# Antibody substitutions against a Pithovirus proliferating cell nuclear antigen

Target, proliferating cell nuclear antigen from Pithoviruses (possibly a single domain): MEPVVSSFPLTHEIKDGTLHISCSSKGRRREELFIELVERAVYIRNKDNKTLLLCFVVSNKYDCATLKLFYREDRLLFTVQPSQRQDYRVLEFED

Starting antibody Fv, with heavy (HC) and light (LC) chains each numbered sequentially: VH: EVQLVESGGGLVQPGGSLRLSCAASGFTISNYYMSWVRQAPGKGLEWVSLIFLDGLTSYADSVKGRFIISRDNSKNTLYLQMNSLRAEDTAVYYCARVDLSKLSFVWGQGTTVTVSS VL: DIQLTQSPSFLSASVGDRVTITCRASQGISEVFAWYQQKPGKAPKLLIYGADDLQSGVPSRFSGSGSGTEFKLTISSLQPEDFATYYCQQIFNLMPITFGQGTRLEIK

Co-folded model of the target and the binder:
């Protein structure tokens, strides 16, 4: 039987350009969860059996390298900063 | 050039089975999420199934327990095994590559399945 | 499941008109969103990805906007080849992926 995933409603809010995504932990403690980012997809799994609880995709308008995870009052909270719109950096010589 | 070519559609009786194939070229199928989408005559697009990078599969409720998505990486081919077919399964079936860089699908041309007595 | 509701479902317009099609999501999906054009007997064709990025080879009269829960596809000056059915799609939630019900655009 496939895991039941679709019952995790996600909330979505932009605060000062930062994307905030949250969902209920459904009574699971942070220690019972295994959460991973693969490319642009965030997988939320039950740690014990690796059952997939939810999978959501981060928009290309946001930089996955800035993704942060918090646990607050039985909720999972994710924050991610917008992508830089210009490819600029000063290159440094490698040693 | 990226191409997806579906085959295996046809006329089948209710309760019958059919296996759809999707031959991929221009990319390696195991590097992408792959999906099946169907469209009944005169109707909209309905997602059918998805296979994840690690081989996990998911299905629409309307086909769960009857349809099986799979892939053969050595043949670069995606499959949809359709069992216990019903009249409402009559549709054009599209193979699709999920492109997370563009947050969208790359589509095949479709193959037609008709379930009728 | 994330419902996508397109409005209008049907639109009659003249060549040269500016038209806008709206897609509303039942929850926030950021910009994990695409627009497709479909002509009878053909596969859907990608027009706009990431809510507002124009796909290569698509005429510049097509544009997309929006974020979160409300997205718009605009055609600035309709051409005869633009009469088709248009679909929105979200892949923010992969289980399930969902489409809008479609908007059929016909010549007046």
């Amino acid at each position: 039987m496939e895991p039941v995933v679709s019952s995790f409603p996600l909330t979505h809010e932009i605060k000062d350009g930062t994307l905030h995504i949250s969902c209920s932990s459904k009574g699971r403690r942070r220690e019972e969860l295994f959460i991973e980012l693969v490319e642009r997809a965030v997988y939320i799994r039950n740690k014990d059996n690796k059952t997939l609880l939810l999978c959501f995709v981060v928009s290309n308008k946001y930089d996955c390298a800035t993704l942060k995870l918090f646990y607050r009052e039985d909720r999972l909270l994710f924050t991610v900063q917008p992508s830089q719109r210009q490819d600029y950096r000063v290159l440094e010589f490698e040693d | 050039e990226v191409q997806l070519v579906e085959s295996g559609g046809g006329l089948v009786q209710p309760g019958g089975s059919l296996r759809l194939s999707c031959a991929a070229s221009g990319f390696t199928i195991s590097n992408y999420y792959m999906s099946w989408v169907r469209q009944a005559p005169g109707k909209g697009l309905e997602w059918v199934s998805l296979i994840f990078l690690d081989g996990l599969t998911s299905y629409a409720d309307s086909v769960k327990g009857r349809f099986i998505i799979s892939r053969d990486n050595s043949k670069n081919t995606l499959y949809l095994q359709m069992n216990s077919l019903r009249a409402e399964d009559t549709a054009v079936y599209y193979c699709a590559r999920v492109d997370l860089s563009k947050l969208s699908f790359v589509w095949g041309q479709g193959t037609t399945v008709t379930v009728s007595s | 499941d994330i419902q996508l509701t397109q409005s209008p479902s049907f639109l009659s317009a003249s060549v040269g008109d500016r038209v806008t099609i709206t897609c509303r999501a039942s929850q926030g999906i950021s910009e994990v969103f695409a627009w497709y054009q479909q002509k009878p007997g053909k596969a859907p064709k990608l027009l706009i990805y990431g809510a507002d990025d124009l796909q290569s080879g698509v005429p510049s009269r097509f544009s997309g906007s929006g974020s979160g829960t409300e997205f718009k596809l605009t055609i600035s000056s309709l051409q005869p080849e633009d009469f088709a059915t248009y679909y929105c799609q979200q892949i923010f939630n992969l289980m399930p992926i969902t489409f809008g019900q479609g908007t059929r655009l016909e010549i007046k």

All structures and changes in binding described here are computed, and none is measured.

## LC L94A

In CDR-L3, Leu94 rests against target Val57. What happens with alanine?

Prediction: The variant ranks far worse than the start. No reliable binding pose emerges, perhaps because a methyl group cannot fill leucine's space.

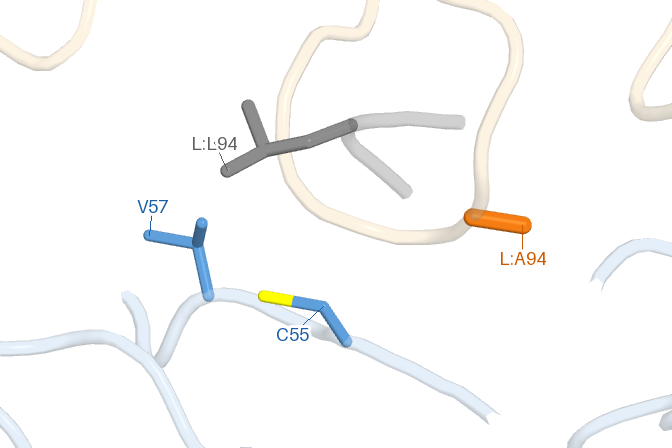
LC L94A overlaid on the earlier pose near target Cys55 and Val57, with the old side chain gray, the new orange and target residues blue. Each close-up shows one of several predicted models, with close polar atoms joined by dashes; a bond that most other predictions lack is treated as absent in the text.

## LC L94Y

How does a large aromatic side chain fare here?

Prediction: Tyrosine comes out far behind the start. The Val57 contact gives way to an uncertain pose, so extra bulk appears to be no substitute for leucine's shape.

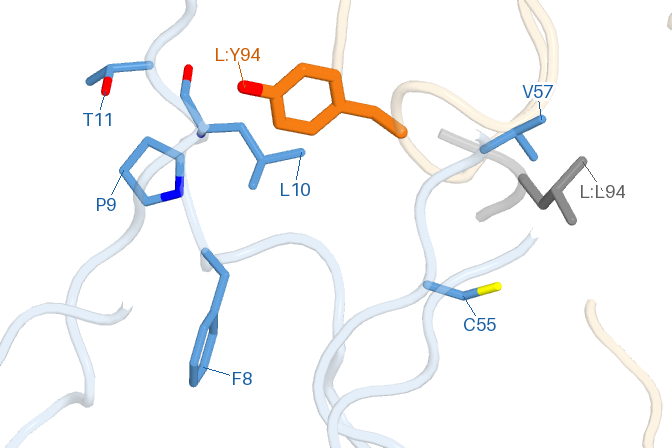
LC L94Y overlaid on the earlier pose near target Phe8 to Thr11, Cys55 and Val57.

## LC L94V

What about valine, another aliphatic residue?

Prediction: It too ranks far worse, with no dependable pose. Valine is shorter and branches nearer the backbone, suggesting that hydrophobicity alone is insufficient. The start remains the running best.

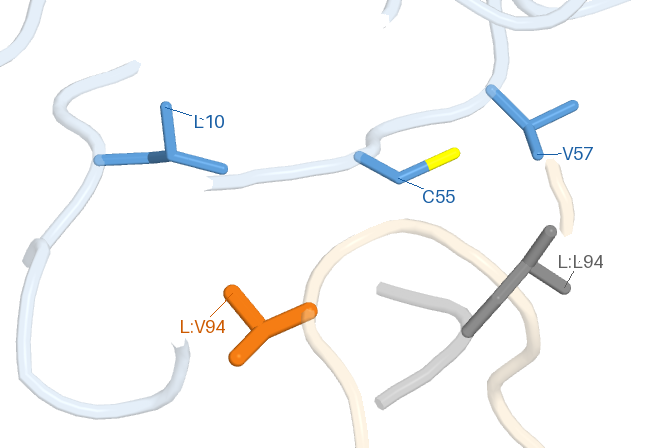
LC L94V overlaid on the earlier pose near target Leu10, Cys55 and Val57.

## LC G50D

Gly50 in CDR-L2 only grazes target Asn60 and Lys61. What does aspartate do?

Prediction: G50D stabilizes the complex and becomes the running best. Asp50 forms a salt bridge with Lys61 and hydrogen bonds with target Ser59, Asn60 and Lys61. A carboxylate plausibly suits this polar, positively charged loop, although LC Ser30 loses its contacts with target His12.

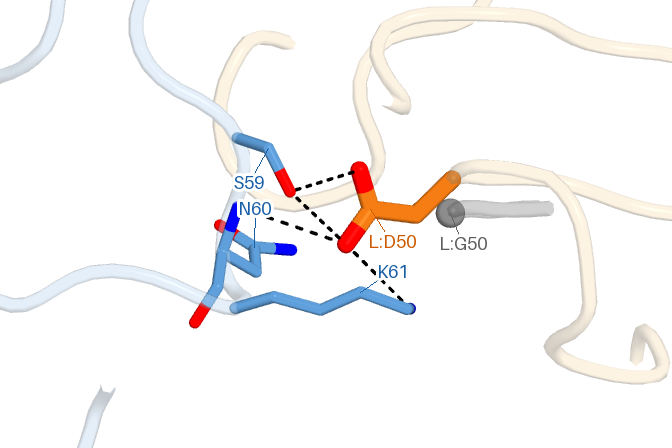
LC G50D beside target Ser59, Asn60 and Lys61.

## HC L56Q

Leu56 in CDR-H2 lies against target Leu52. How does glutamine compare?

Prediction: It ranks level with the running best and is not kept. Gln56 hydrogen-bonds to the backbone of target Lys50 and Leu52, which may offset the lost hydrophobic contact.

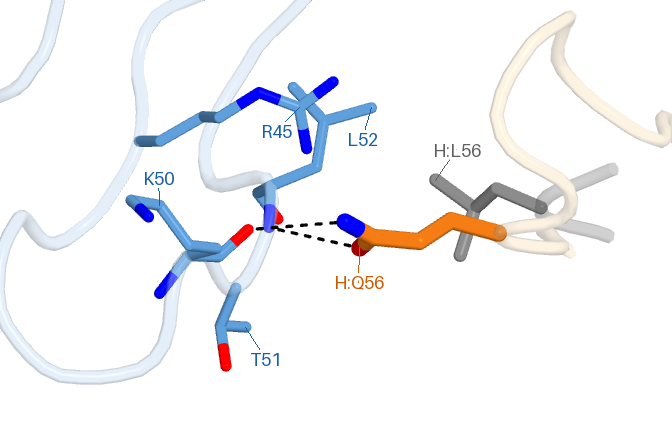
HC L56Q near target Arg45, Lys50, Thr51 and Leu52.

## LC F92V

Phe92 in CDR-L3 nestles among target Leu10, Ile21 and Phe56. What follows from valine?

Prediction: The variant falls far behind the running best. Val92 keeps the backbone hydrogen bond to target Val57, but touches His12 in place of the hydrophobic cluster. The ring's reach into that cluster probably matters.

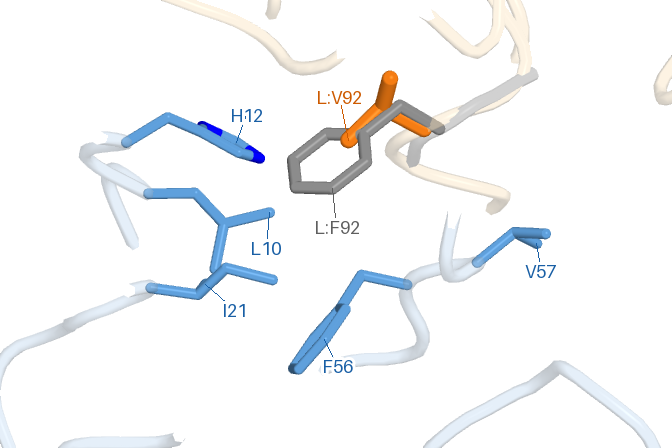
LC F92V with target Leu10, His12, Ile21, Phe56 and Val57.

## HC L103S

Leu103 in CDR-H3 contacts target Ser59. What does a small polar residue change?

Prediction: The ranking hardly moves, and the running best stays. Ser103 merely brushes target Asn60, while LC contacts are both gained and lost. Leucine seems to contribute little here.

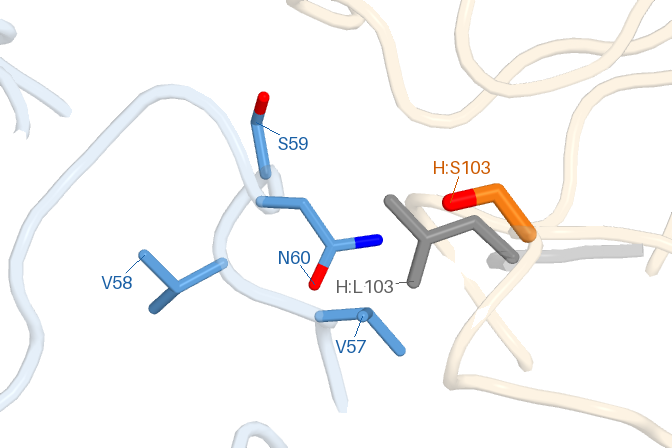
HC L103S near target Val57 to Asn60.

## LC I91G

Ile91 in CDR-L3 has only a glancing contact with target Val57. What if its side chain is removed?

Prediction: The variant ranks better, and I91G joins G50D in the running best. Gly91 is equally peripheral, so its own contacts do not explain the gain.

CDR-H3, however, changes partners. HC Leu100 moves from target Val57 to Glu39, HC Ser101 from Asn60 to Arg40, and HC Leu103 from Ser59 to Val57. Removing bulk may let that loop settle differently.

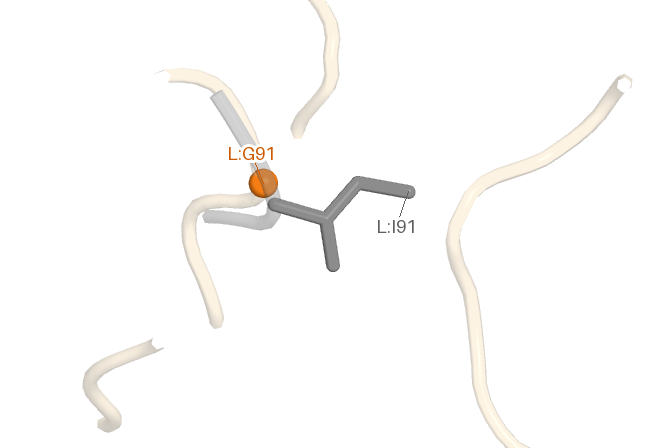
LC I91G, with no target residue close enough to be drawn.

## HC Y33W + L103Y

Tyr33 in CDR-H1 hydrogen-bonds to target Tyr43, and Leu103 now touches target Val57. How do two larger side chains fare?

Prediction: The pair comes out ahead, and both enter the running best. Trp33 trades the hydrogen bond for contact with target Ala41. Tyr103 retains Val57, lies against target Arg40 and hydrogen-bonds to its backbone. Broader aromatic surfaces may help, but neither substitution can be credited separately.

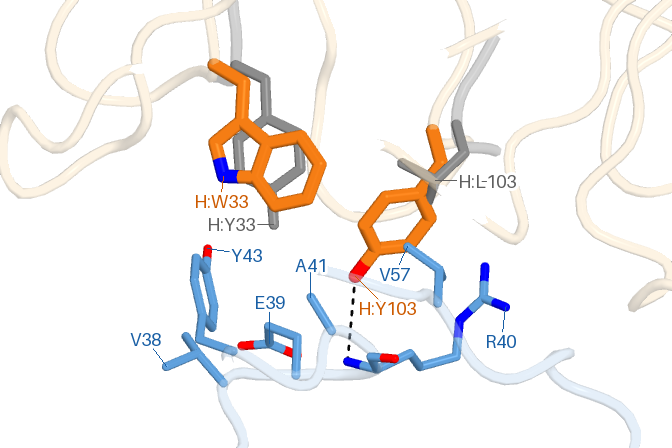
HC Y33W + L103Y with target Val38 to Ala41, Tyr43 and Val57.

## HC S101D + K102Y

In CDR-H3, Ser101 bonds to target Arg40 through its backbone, while Lys102 has no lasting target contact. What results from substituting both?

Prediction: Together they destabilize the complex relative to the running best. Asp101 keeps the backbone bond and Tyr102 only skims Arg40. HC Tyr103 loses its hydrogen bond to that residue, hinting at a disturbed loop.

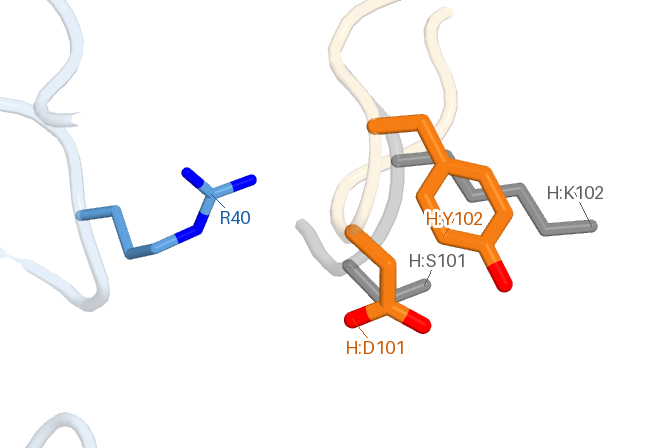
HC S101D + K102Y beside target Arg40.

## HC S101D

What does the aspartate do alone?

Prediction: It ties with the running best and is left out. The backbone bond to target Arg40 persists, as it needs no particular side chain, and no salt bridge forms. This points to K102Y as the pair's likely liability.

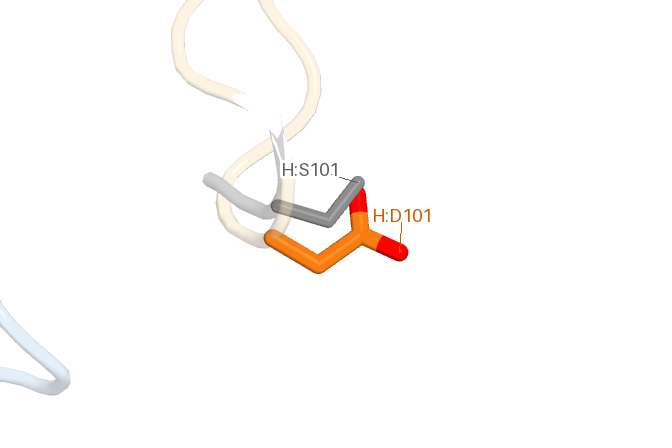
HC S101D, with no target residue close enough to be drawn.

## HC K102Y + LC M95L

Met95 in CDR-L3 spans target Leu52, Leu53 and Leu54. How does leucine fare alongside HC Tyr102?

Prediction: This combination ranks far below the running best. Leu95 exchanges Leu53 for target Cys55, which HC Phe52 stops touching, and Tyr102 again just skirts target Arg40. Branched leucine may fit this strand less well than flexible methionine.

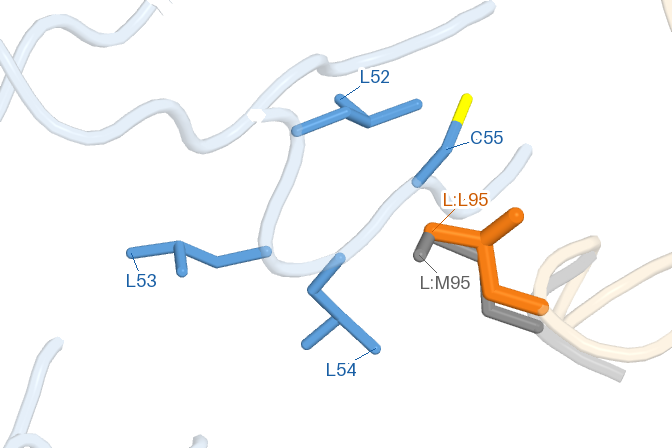
LC M95L with target Leu52 to Cys55.

## HC K102Y + LC E31D

Glu31 in CDR-L1 touches and hydrogen-bonds to target Ser59. What happens when it is shortened alongside HC K102Y?

Prediction: The variant comes out behind the running best. Asp31 keeps the hydrogen bond and adds a salt bridge to target Lys61, but loses the close packing with Ser59. Tyr102 finds no steady partner, and HC Tyr103 loses its bond to target Arg40.

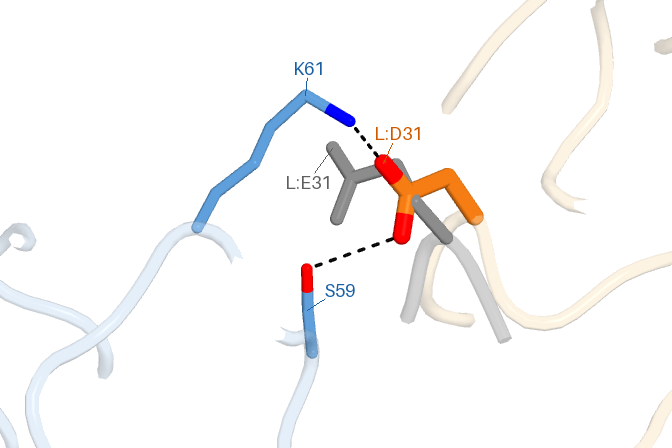
LC E31D beside target Ser59 and Lys61.

## HC K102Y

And what does this tyrosine do by itself?

Prediction: It ranks worse, leaving the running best unchanged. Tyr102 makes only marginal contact with target Arg40, and HC Leu100 loses target Glu39. That loss also occurs with the neutral S101D, so the contacts leave the cause unclear.

K102Y could thus account for the setbacks of its pairings with S101D and E31D. The steeper fall with M95L suggests an additional cost at LC position 95.

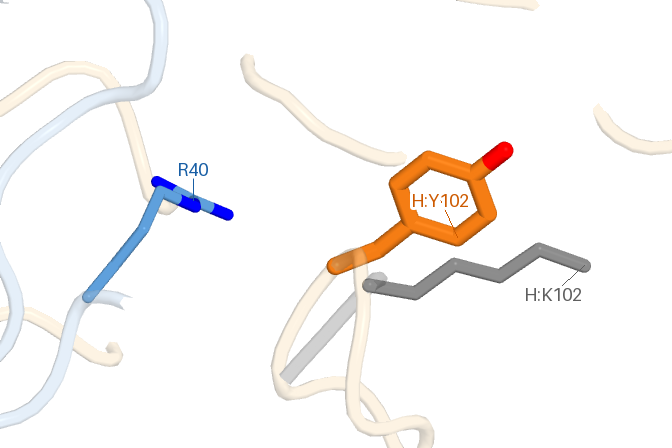
HC K102Y beside target Arg40.

## LC L94R

In the running best, Leu94 contacts target Cys55 and Val57 and shares a backbone hydrogen bond with Cys55. What does arginine do?

Prediction: L94R strongly destabilizes the complex and is dropped. The pose shifts, and Arg94 loses those contacts, only approaching target Leu10. Like alanine, tyrosine and valine, it apparently cannot reproduce leucine's fit.

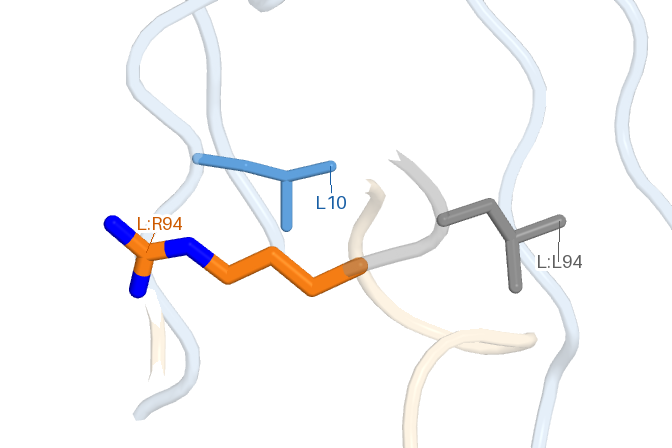
LC L94R near target Leu10, with the old binder overlaid on the new pose.

## What this target wants from a binder

The overall best carries HC Y33W + L103Y and LC G50D + I91G. It ranks far better than the start in the prediction, with a confidently modelled interface.

Final sequence: VH: EVQLVESGGGLVQPGGSLRLSCAASGFTISNYWMSWVRQAPGKGLEWVSLIFLDGLTSYADSVKGRFIISRDNSKNTLYLQMNSLRAEDTAVYYCARVDLSKYSFVWGQGTTVTVSS VL: DIQLTQSPSFLSASVGDRVTITCRASQGISEVFAWYQQKPGKAPKLLIYDADDLQSGVPSRFSGSGSGTEFKLTISSLQPEDFATYYCQQGFNLMPITFGQGTRLEIK

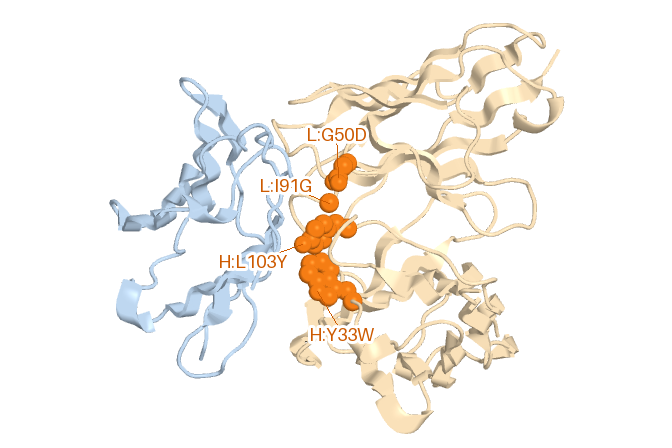
The final complex, with target pale blue, binder pale orange and side chains that differ from the start as orange spheres.

The predictions favor a hydrophobic CDR-L3 anchored to the target strand by backbone hydrogen bonds with Cys55 and Val57. LC position 92 wants a ring reaching target Leu10, Ile21 and Phe56, position 94 wants leucine, and position 95 probably wants methionine. Glycine is preferred to isoleucine at LC position 91.

Around this core, they favor LC Asp50, which in the final model pairs with target Arg40 and hydrogen-bonds to Asn60, and the aromatic pair HC Trp33 and Tyr103 against target Ala41, Arg40 and Val57. HC positions 56 and 101 tolerate glutamine and aspartate, respectively, without predicted gain.

The changes to avoid, by these predictions, are shrinking LC Phe92, replacing LC Leu94 and putting tyrosine at HC position 102.